Q: The target is the IrrE N-terminal-like domain-containing protein: MLSHNDIRIGFKKLGRKKVLGLAYKEENRIEIDSSLKGKDFINVTIHELLHILHPYLLEEEIDNSANVITHFLDKYGVIKTEENSNKIV

The starting nanobody, numbered sequentially like the target, is: QVQLQESGGGLVQAGGSLRLSCAASGRTFSINLMGWFRQAPGKEREFVATIGRFGSTTYYTDSVKGRFTISRDNAKNTVYLQMNSLKPDDTAVYYCAASLSLSGLIDGPGKYDYWGQGTQVTVSS

Predicted complex (target, then binder):
């Protein structure tokens, strides 16, 4: 079972590859496009983490899970973006 | 199960401005990316801009950066394209597109699952 200590995250300009994020399942590593901001950054990060944590889920299941999780984290003020408070919590 | 309806196209002088709208209906909760493509006569459909589900991140093709602004109003399920400093080369049919997934190439038409009918933008010299 993977923990947060087993997963690596990198931030790169993925615009040349034209993707928002990538999950490297064999390496337990994700890459997030460095231009992502705010709630879209959170949503994409959760999406890619779900690919690592649950590698056999369908794409639509991962999309829906990330959307729902991000919605509730935002709705109940658990997370704040730089747009709202100039920091991520 | 998603329908997209564009509006706001028309004829405008070079240097002018135009604002396109795209209203989404149906199962809109499933939409992740919304964006715009354009197609001039005899050319391939080309990516213009796309915006993330939450409206905080935008991507543009190089030829429109600084002139076009994409925005999104999720309460109205509507995406907008504000086009400033228009050039004759911007003349095309503009198509709204929506993707259900975050995965795939953001500038690839194959990523987008739903398309509008298109709205004509003509920029005269």
């Amino acid at each position: 079972m993977l923990s947060h200590n087993d997963i690596r995250i990198g931030f790169k300009k993925l615009g040349r590859k034209k993707v928002l994020g990538l999950a490297y399942k064999e390496e337990n590593r994700i890459e997030i496009d460095s231009s992502l901001k705010g709630k879209d950054f959170i949503n994409v990060t959760i999406h890619e983490l779900l690919h690592i944590l649950h590698p056999y889920l369908l794409e639509e299941e991962i999309d829906n899970s990330a959307n729902v999780i991000t919605h509730f984290l935002d709705k109940y003020g658990v997370i704040k973006t730089e747009e709202n408070s100039n920091k991520i919590v | 199960q998603v329908q997209l309806q564009e509006s706001g196209g028309g004829l405008v002088q070079a240097g002018g401005s135009l604002r396109l709208s795209c209203a989404a209906s149906g199962r809109t909760f499933s939409i992740n990316l919304m964006g715009w493509f354009r197609q001039a006569p005899g050319k391939e459909r080309e990516f213009v801009a796309t915006i993330g589900r939450f409206g905080s991140t935008t991507y543009y093709t190089d030829s429109v950066k600084g002139r076009f602004t994409i925005s999104r109003d999720n309460a109205k399920n509507t995406v907008y394209l504000q086009m400033n400093s228009l050039k004759p080369d911007d003349t095309a049919v503009y198509y709204c597109a929506a993707s259900l997934s975050l995965s795939g190439l953001i500038d690839g038409p194959g990523k987008y699952d739903y398309w509008g009918q298109g709205t004509q933008v003509t920029v005269s010299s």

A: All structures and binding outcomes here are computed, and none of these binders has been made or measured.

Q: What does lysine in place of the binder's Leu33, in CDR1, do?

A: The candidate ranks worse. Leu33 rests against the target's Leu20, while the lysine version has no reliable modelled placement. A charge probably suits this greasy contact poorly.

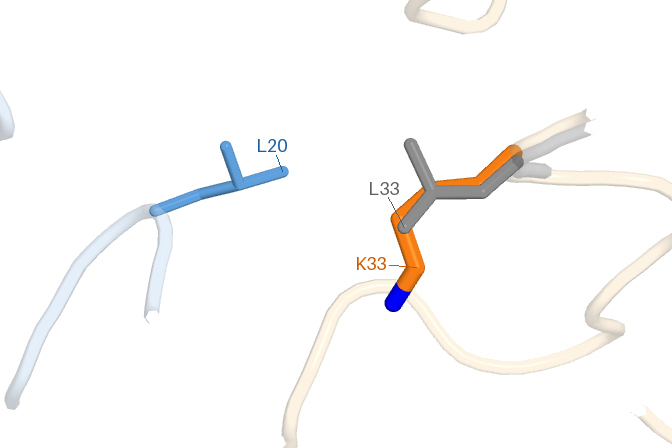
Lysine in place of Leu33 beside the target's Leu20, with the old side chain gray, the new one orange and target residues blue. The close-ups each come from a single predicted structure, whose polar contacts are dashed; a bond that most other predictions lack is treated as absent in the text.

Q: And tyrosine in place of Ser101, in CDR3?

A: Predicted binding is weaker. Serine hydrogen-bonds to the target's Glu59 and Asp63, whereas tyrosine lies against Glu59 and Glu60. Neighboring binder residues also lose contacts with the target's Asn43 and His47, suggesting that the ring disturbs the loop.

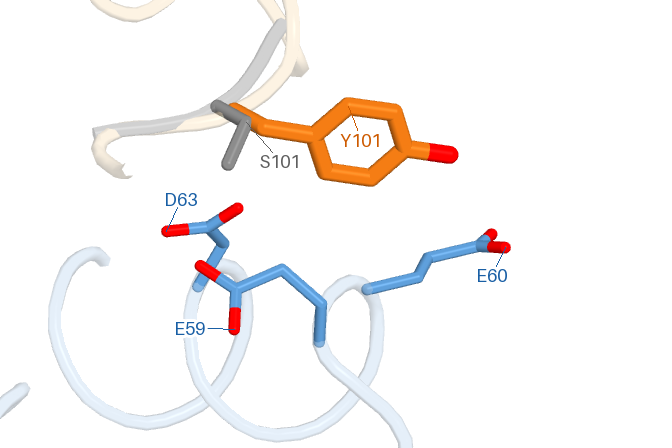
Tyrosine in place of Ser101, with the target's Glu59, Glu60 and Asp63.

Q: What about histidine in place of Arg53, tyrosine in place of Thr57 and glutamine in place of Asp107?

A: The ranking hardly moves. In CDR2, His53 trades contact with the target's Asn67 for a hydrogen bond to His71, and Tyr57 reaches Leu20 but drops a bond to Lys37's backbone. Gln107 still touches the target's Lys18. The binder's Tyr59 loses its hold on Leu20 and Asp33, so gains and losses may cancel.

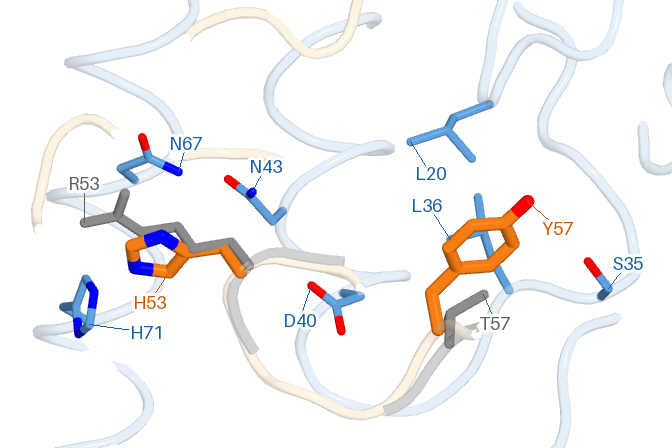
Tyrosine in place of Thr57 and histidine in place of Arg53, with target residues including Leu20, Asp40 and His71.

Q: Leucine in place of Gly55, glycine in place of Ser56 and methionine in place of Leu102?

A: These edits are predicted to destabilize the complex severely, and no dependable pose emerges. In the incumbent, still the starting design, Gly55 and Ser56 hydrogen-bond to the target's Asp40, while Leu102 nestles among Leu20, Asn43, Val44 and His47. Both patches change at once, so the blame cannot be divided.

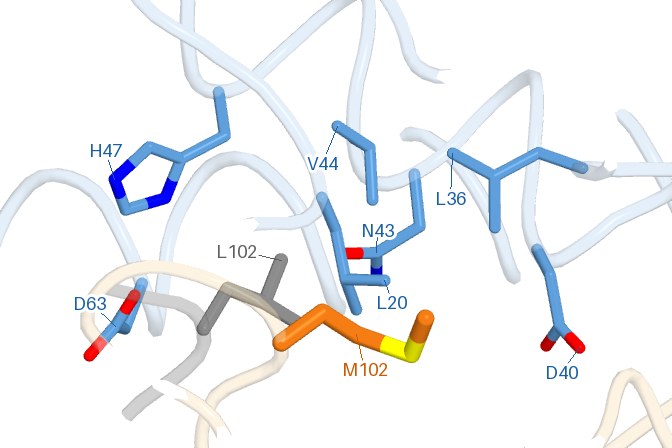
Methionine in place of Leu102, with target residues including Leu20, Val44 and His47.

Q: How about tyrosine in place of Phe54, histidine in place of Ser103 and arginine in place of Leu105?

A: The modelled interface improves, making this the incumbent. Tyr54 keeps phenylalanine's contacts with the target's Lys39, Asp40, Asn43 and Thr70. His103 leans on Glu59, giving up serine's hydrogen bonds to it and His47, and Arg105 meets Lys18 as leucine does. The binder's Phe29 newly touches the target's Asn67, Val68 and His71, but no single edit can take the credit.

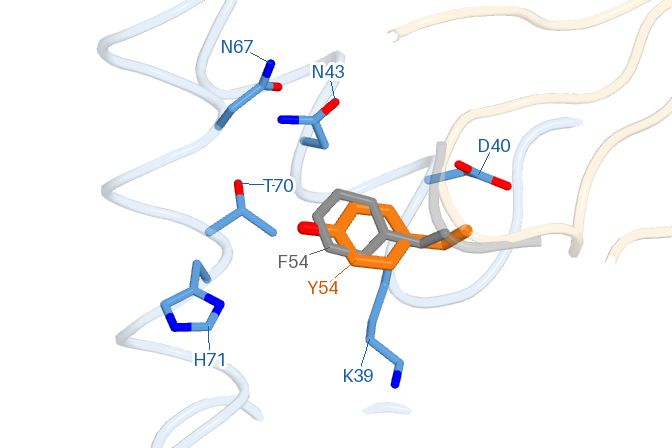
Tyrosine in place of Phe54, with target residues including Lys39, Asp40, Asn43 and Thr70.

Q: Tryptophan in place of Phe29, tyrosine in place of Gly52 and proline in place of Gly55?

A: This candidate ranks far worse, and its position on the target is uncertain. Proline lacks the backbone NH with which Gly55 could bond to the target's Asp40. The larger rings might also crowd Asp40, which Gly52 only grazes, or Phe29's site by His71.

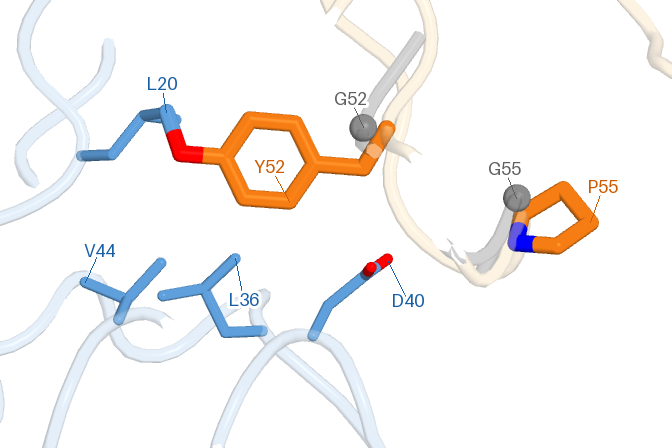
Tyrosine in place of Gly52 and proline in place of Gly55, with the target's Leu20, Leu36, Asp40 and Val44.

Q: Lysine in place of Tyr59, glycine in place of Leu100 and glutamate in place of Ile106?

A: Predicted binding is much weaker, with no trustworthy pose. Tyr59 covers the target's Leu20 and bonds to Asp33, Ile106 lies along Lys18, and Leu100 merely brushes Asp63. Charges may be poor substitutes for those nonpolar surfaces, and glycine could loosen CDR3.

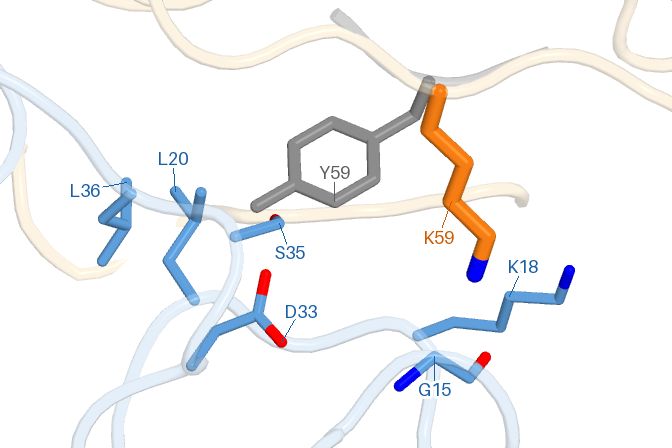
Lysine in place of Tyr59, overlaid on the incumbent's pose, with target residues including Leu20 and Asp33.

Q: Aspartate in place of Gly104?

A: It ranks about level with the incumbent, which stays. Either residue only skims the target's Lys18 and Val19, so this CDR3 position seems peripheral, although contacts around the target's Leu20 reshuffle.

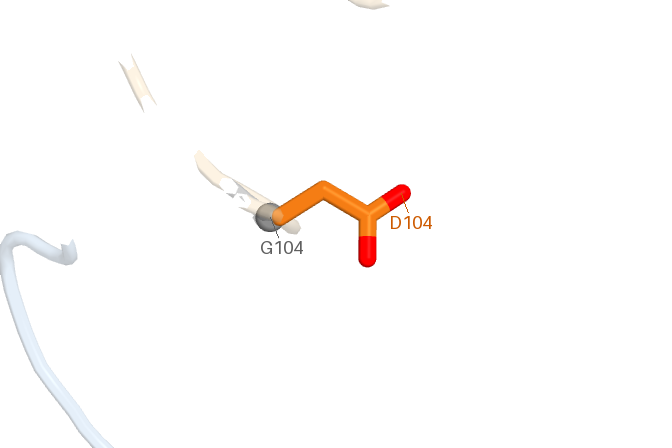
Aspartate in place of Gly104, with no target residue near enough to draw.

Q: Tryptophan in place of Tyr54, phenylalanine in place of Tyr59 and alanine in place of Gly104?

A: The modelled interface deteriorates sharply, leaving no convincing pose. Phe59 lacks the hydroxyl that bonds to the target's Asp33, and tryptophan may be too large for Tyr54's site between Lys39 and Thr70. Alanine seems a less likely cause, since position 104 tolerates aspartate.

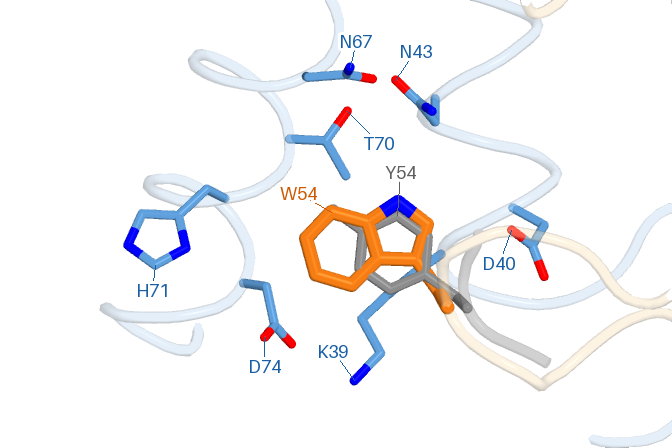
Tryptophan in place of Tyr54, with target residues including Lys39, Asp40 and Thr70.

Q: Threonine in place of Gly52?

A: This edit is predicted to stabilize the complex and is carried forward. Where glycine scarcely reaches the target's Asp40, threonine hydrogen-bonds to it and touches Leu20. Its hydroxyl and methyl group plausibly suit this boundary between acidic and greasy surface. The binder's Asn32 also shifts its bonding from the target's Asp63 and Asn67 to Asn43.

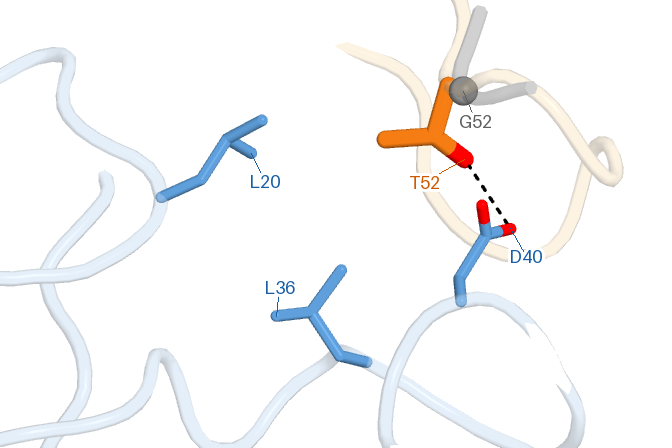
Threonine in place of Gly52, with the target's Leu20, Leu36 and Asp40.

Q: Glycine in place of Ser30, lysine in place of Arg53 and histidine in place of Tyr54?

A: Predicted binding is essentially unchanged, so the incumbent stands. Position 30 remains marginal. Lys53 lets go of the target's Asn67 and His54 of Thr70, but both keep their backbone bonds to Asp40. The smaller ring still lies against Lys39 and Asp40, which may be enough.

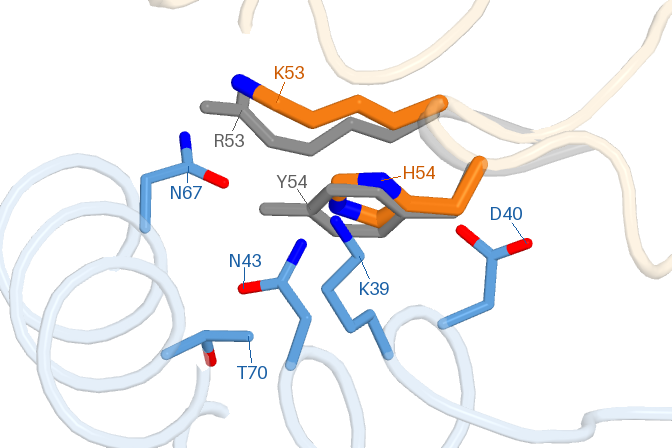
Histidine in place of Tyr54 and lysine in place of Arg53, with target residues including Lys39, Asp40 and Asn67.

Q: Tyrosine in place of Thr52, arginine in place of Gly104 and leucine in place of Ile106?

A: Together they are expected to hurt badly. Tyr52 touches the target's Leu20 and Asp40 without threonine's hydrogen bond, and the binder's Thr57 loses its bonds to the target's Ser35. Arg104 stays peripheral and Leu106 keeps its hold on Lys18, so crowding at 52 is the likeliest cause, though unproven.

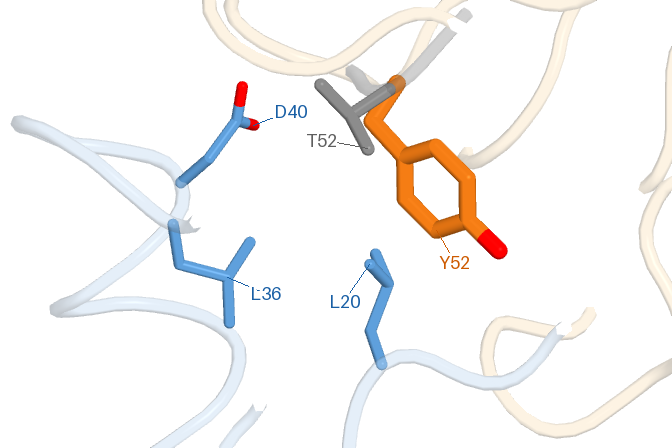
Tyrosine in place of Thr52, with the target's Leu20, Leu36 and Asp40.

Q: Glycine in place of Tyr54?

A: This one ranks worse. The backbone bond to the target's Asp40 survives, but the ring's contacts with Lys39, Asp40 and Thr70 vanish. The binder's Phe29 also disengages, and its Arg53 comes near the target's similarly charged Lys39. A ring here seems to support the surrounding interface.

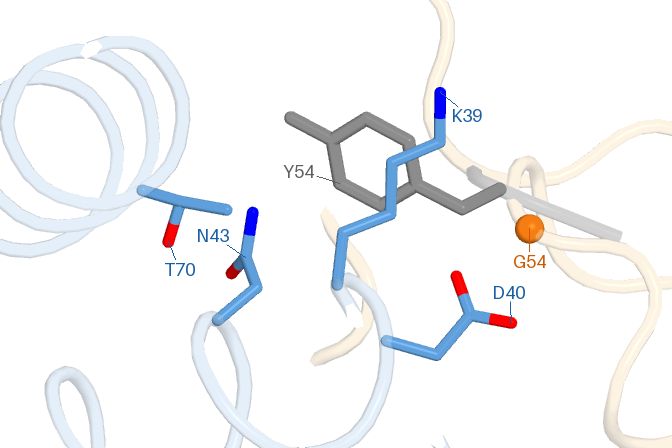
Glycine in place of Tyr54, with the target's Lys39, Asp40, Asn43 and Thr70.

Q: Asparagine in place of Thr52, glutamine in place of Arg53 and leucine in place of Arg105?

A: Predicted binding falls steeply, and no pose is reliable. The incumbent uses these positions against the target's Leu20, Asp40, Asn67 and Lys18. Asparagine lacks threonine's methyl group for Leu20, which may matter, but the edits cannot be separated.

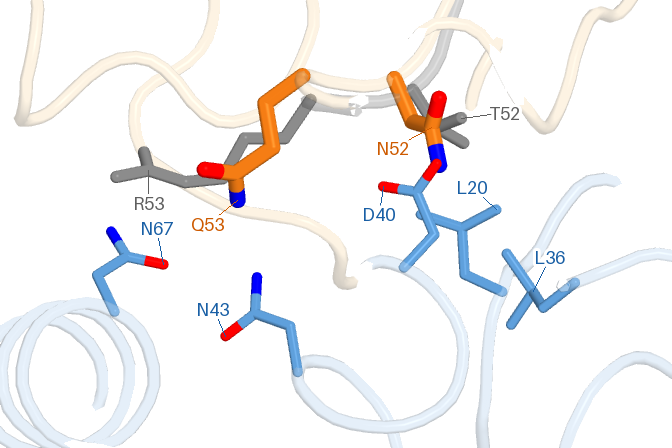
Glutamine in place of Arg53 and asparagine in place of Thr52, overlaid on the incumbent's pose, with target residues including Leu20, Asp40 and Asn67.

Q: Glycine in place of His103?

A: It is expected to make little difference and is not kept. Histidine rests on the target's Glu59, while glycine bonds to it through the backbone, so the side chain appears dispensable.

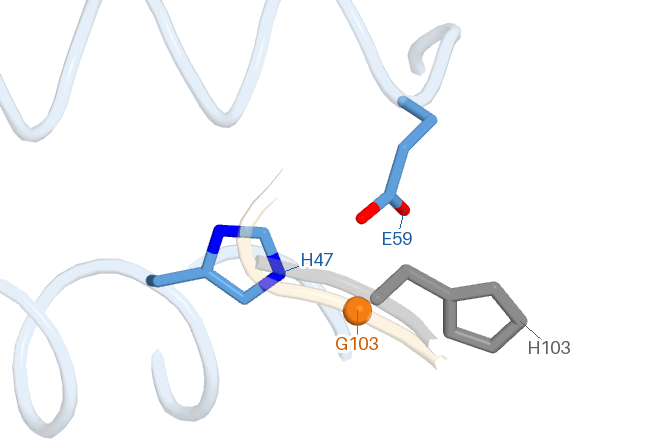
Glycine in place of His103, with the target's His47 and Glu59.

Q: Aspartate in place of Leu33, isoleucine in place of Leu100 and threonine in place of Ser101?

A: The candidate ranks much worse. Asp33 all but loses the target's Leu20, and Thr101 touches Glu59 instead of bonding to Asp63. Ile100 stays marginal, and the binder's Phe29 loses contact. This echoes the earlier results for charge at 33 and bulk at 101, without isolating either.

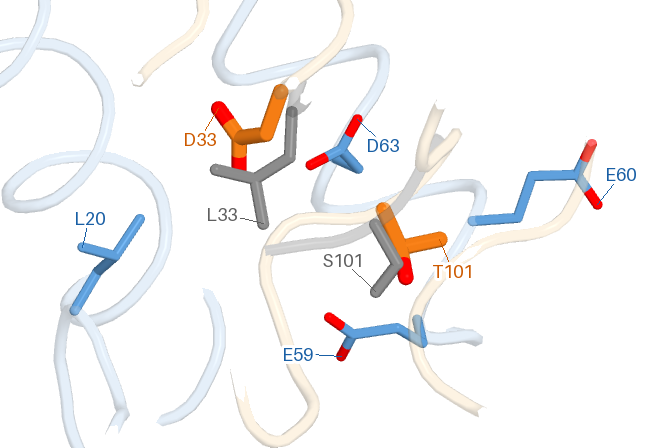
Threonine in place of Ser101 and aspartate in place of Leu33, with the target's Leu20, Glu59, Glu60 and Asp63.

Q: Valine in place of Ile106?

A: The ranking holds steady, and the incumbent remains. Valine preserves both the side-chain contact and the backbone pairing with the target's Lys18, so isoleucine's extra carbon seems unnecessary. The binder's Ser101 loses its bond to the target's Asp63 at no evident cost.

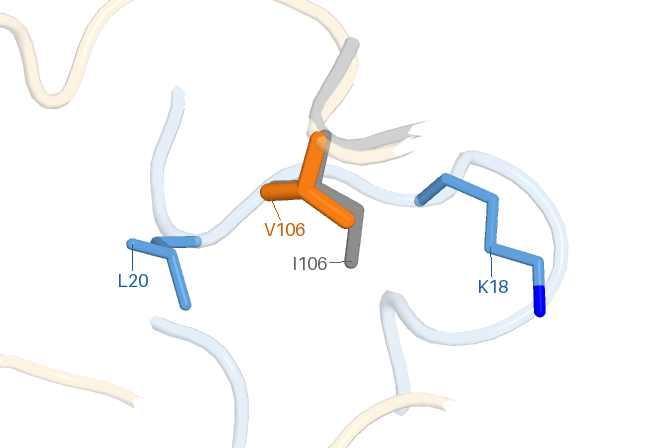
Valine in place of Ile106, with the target's Lys18 and Leu20.

Q: Aspartate in place of Phe29, glycine in place of His103 and valine in place of Ile106?

A: The combination is expected to help and becomes the incumbent. Asp29 gives up phenylalanine's contacts with the target's Asn67, Val68 and His71 and makes no lasting ones, while the binder's Asn32 and Arg53 gain hydrogen bonds to Asn67. Gly103 bonds to the target's Glu59, and Val106 holds Lys18. Those two edits are each neutral alone, which points to Asp29, perhaps by freeing Asn67, although a joint effect remains possible.

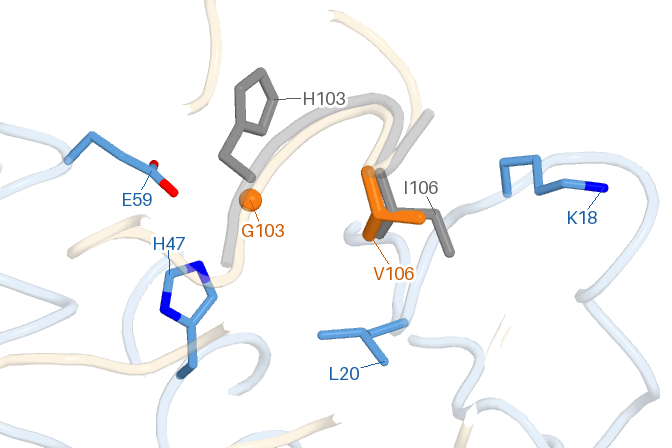
Valine in place of Ile106 and glycine in place of His103, with the target's Lys18, Leu20, His47 and Glu59.

Q: Which design is best overall?

A: That last candidate ranks far better than the start and has a confidently modelled interface. It carries Asp29, Thr52, Tyr54, Gly103, Arg105 and Val106.

Its sequence is: QVQLQESGGGLVQAGGSLRLSCAASGRTDSINLMGWFRQAPGKEREFVATITRYGSTTYYTDSVKGRFTISRDNAKNTVYLQMNSLKPDDTAVYYCAASLSLGGRVDGPGKYDYWGQGTQVTVSS

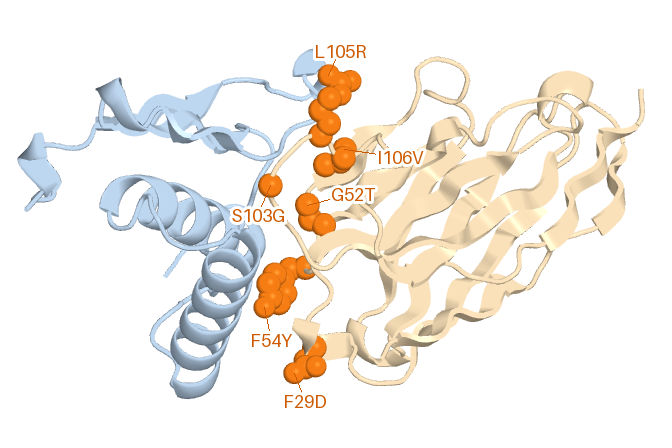
The final complex, with the target pale blue, the binder pale orange and side chains that differ from the start as orange spheres.

Q: What does this target want from a binder?

A: The predictions favor a CDR2 wrapped around the target's Asp40, with threonine at binder position 52, a moderate-sized ring at 54, and Gly55 and Ser56 retained for hydrogen bonding. The target's Leu20 favors nonpolar neighbors: the binder's Leu33, Leu102 and Tyr59, the last also bonding to the target's Asp33. In CDR3, they favor little serine at 101 by the target's Asp63, and valine or isoleucine at 106 against Lys18. Binder positions 103 and 104 are more forgiving, and 29 needs no ring.

They disfavor charge at binder position 33, bulk at 101 and glycine at 54. Tyrosine at 52 and replacements for Gly55 or Tyr59 also look risky, though that evidence comes only from combined edits.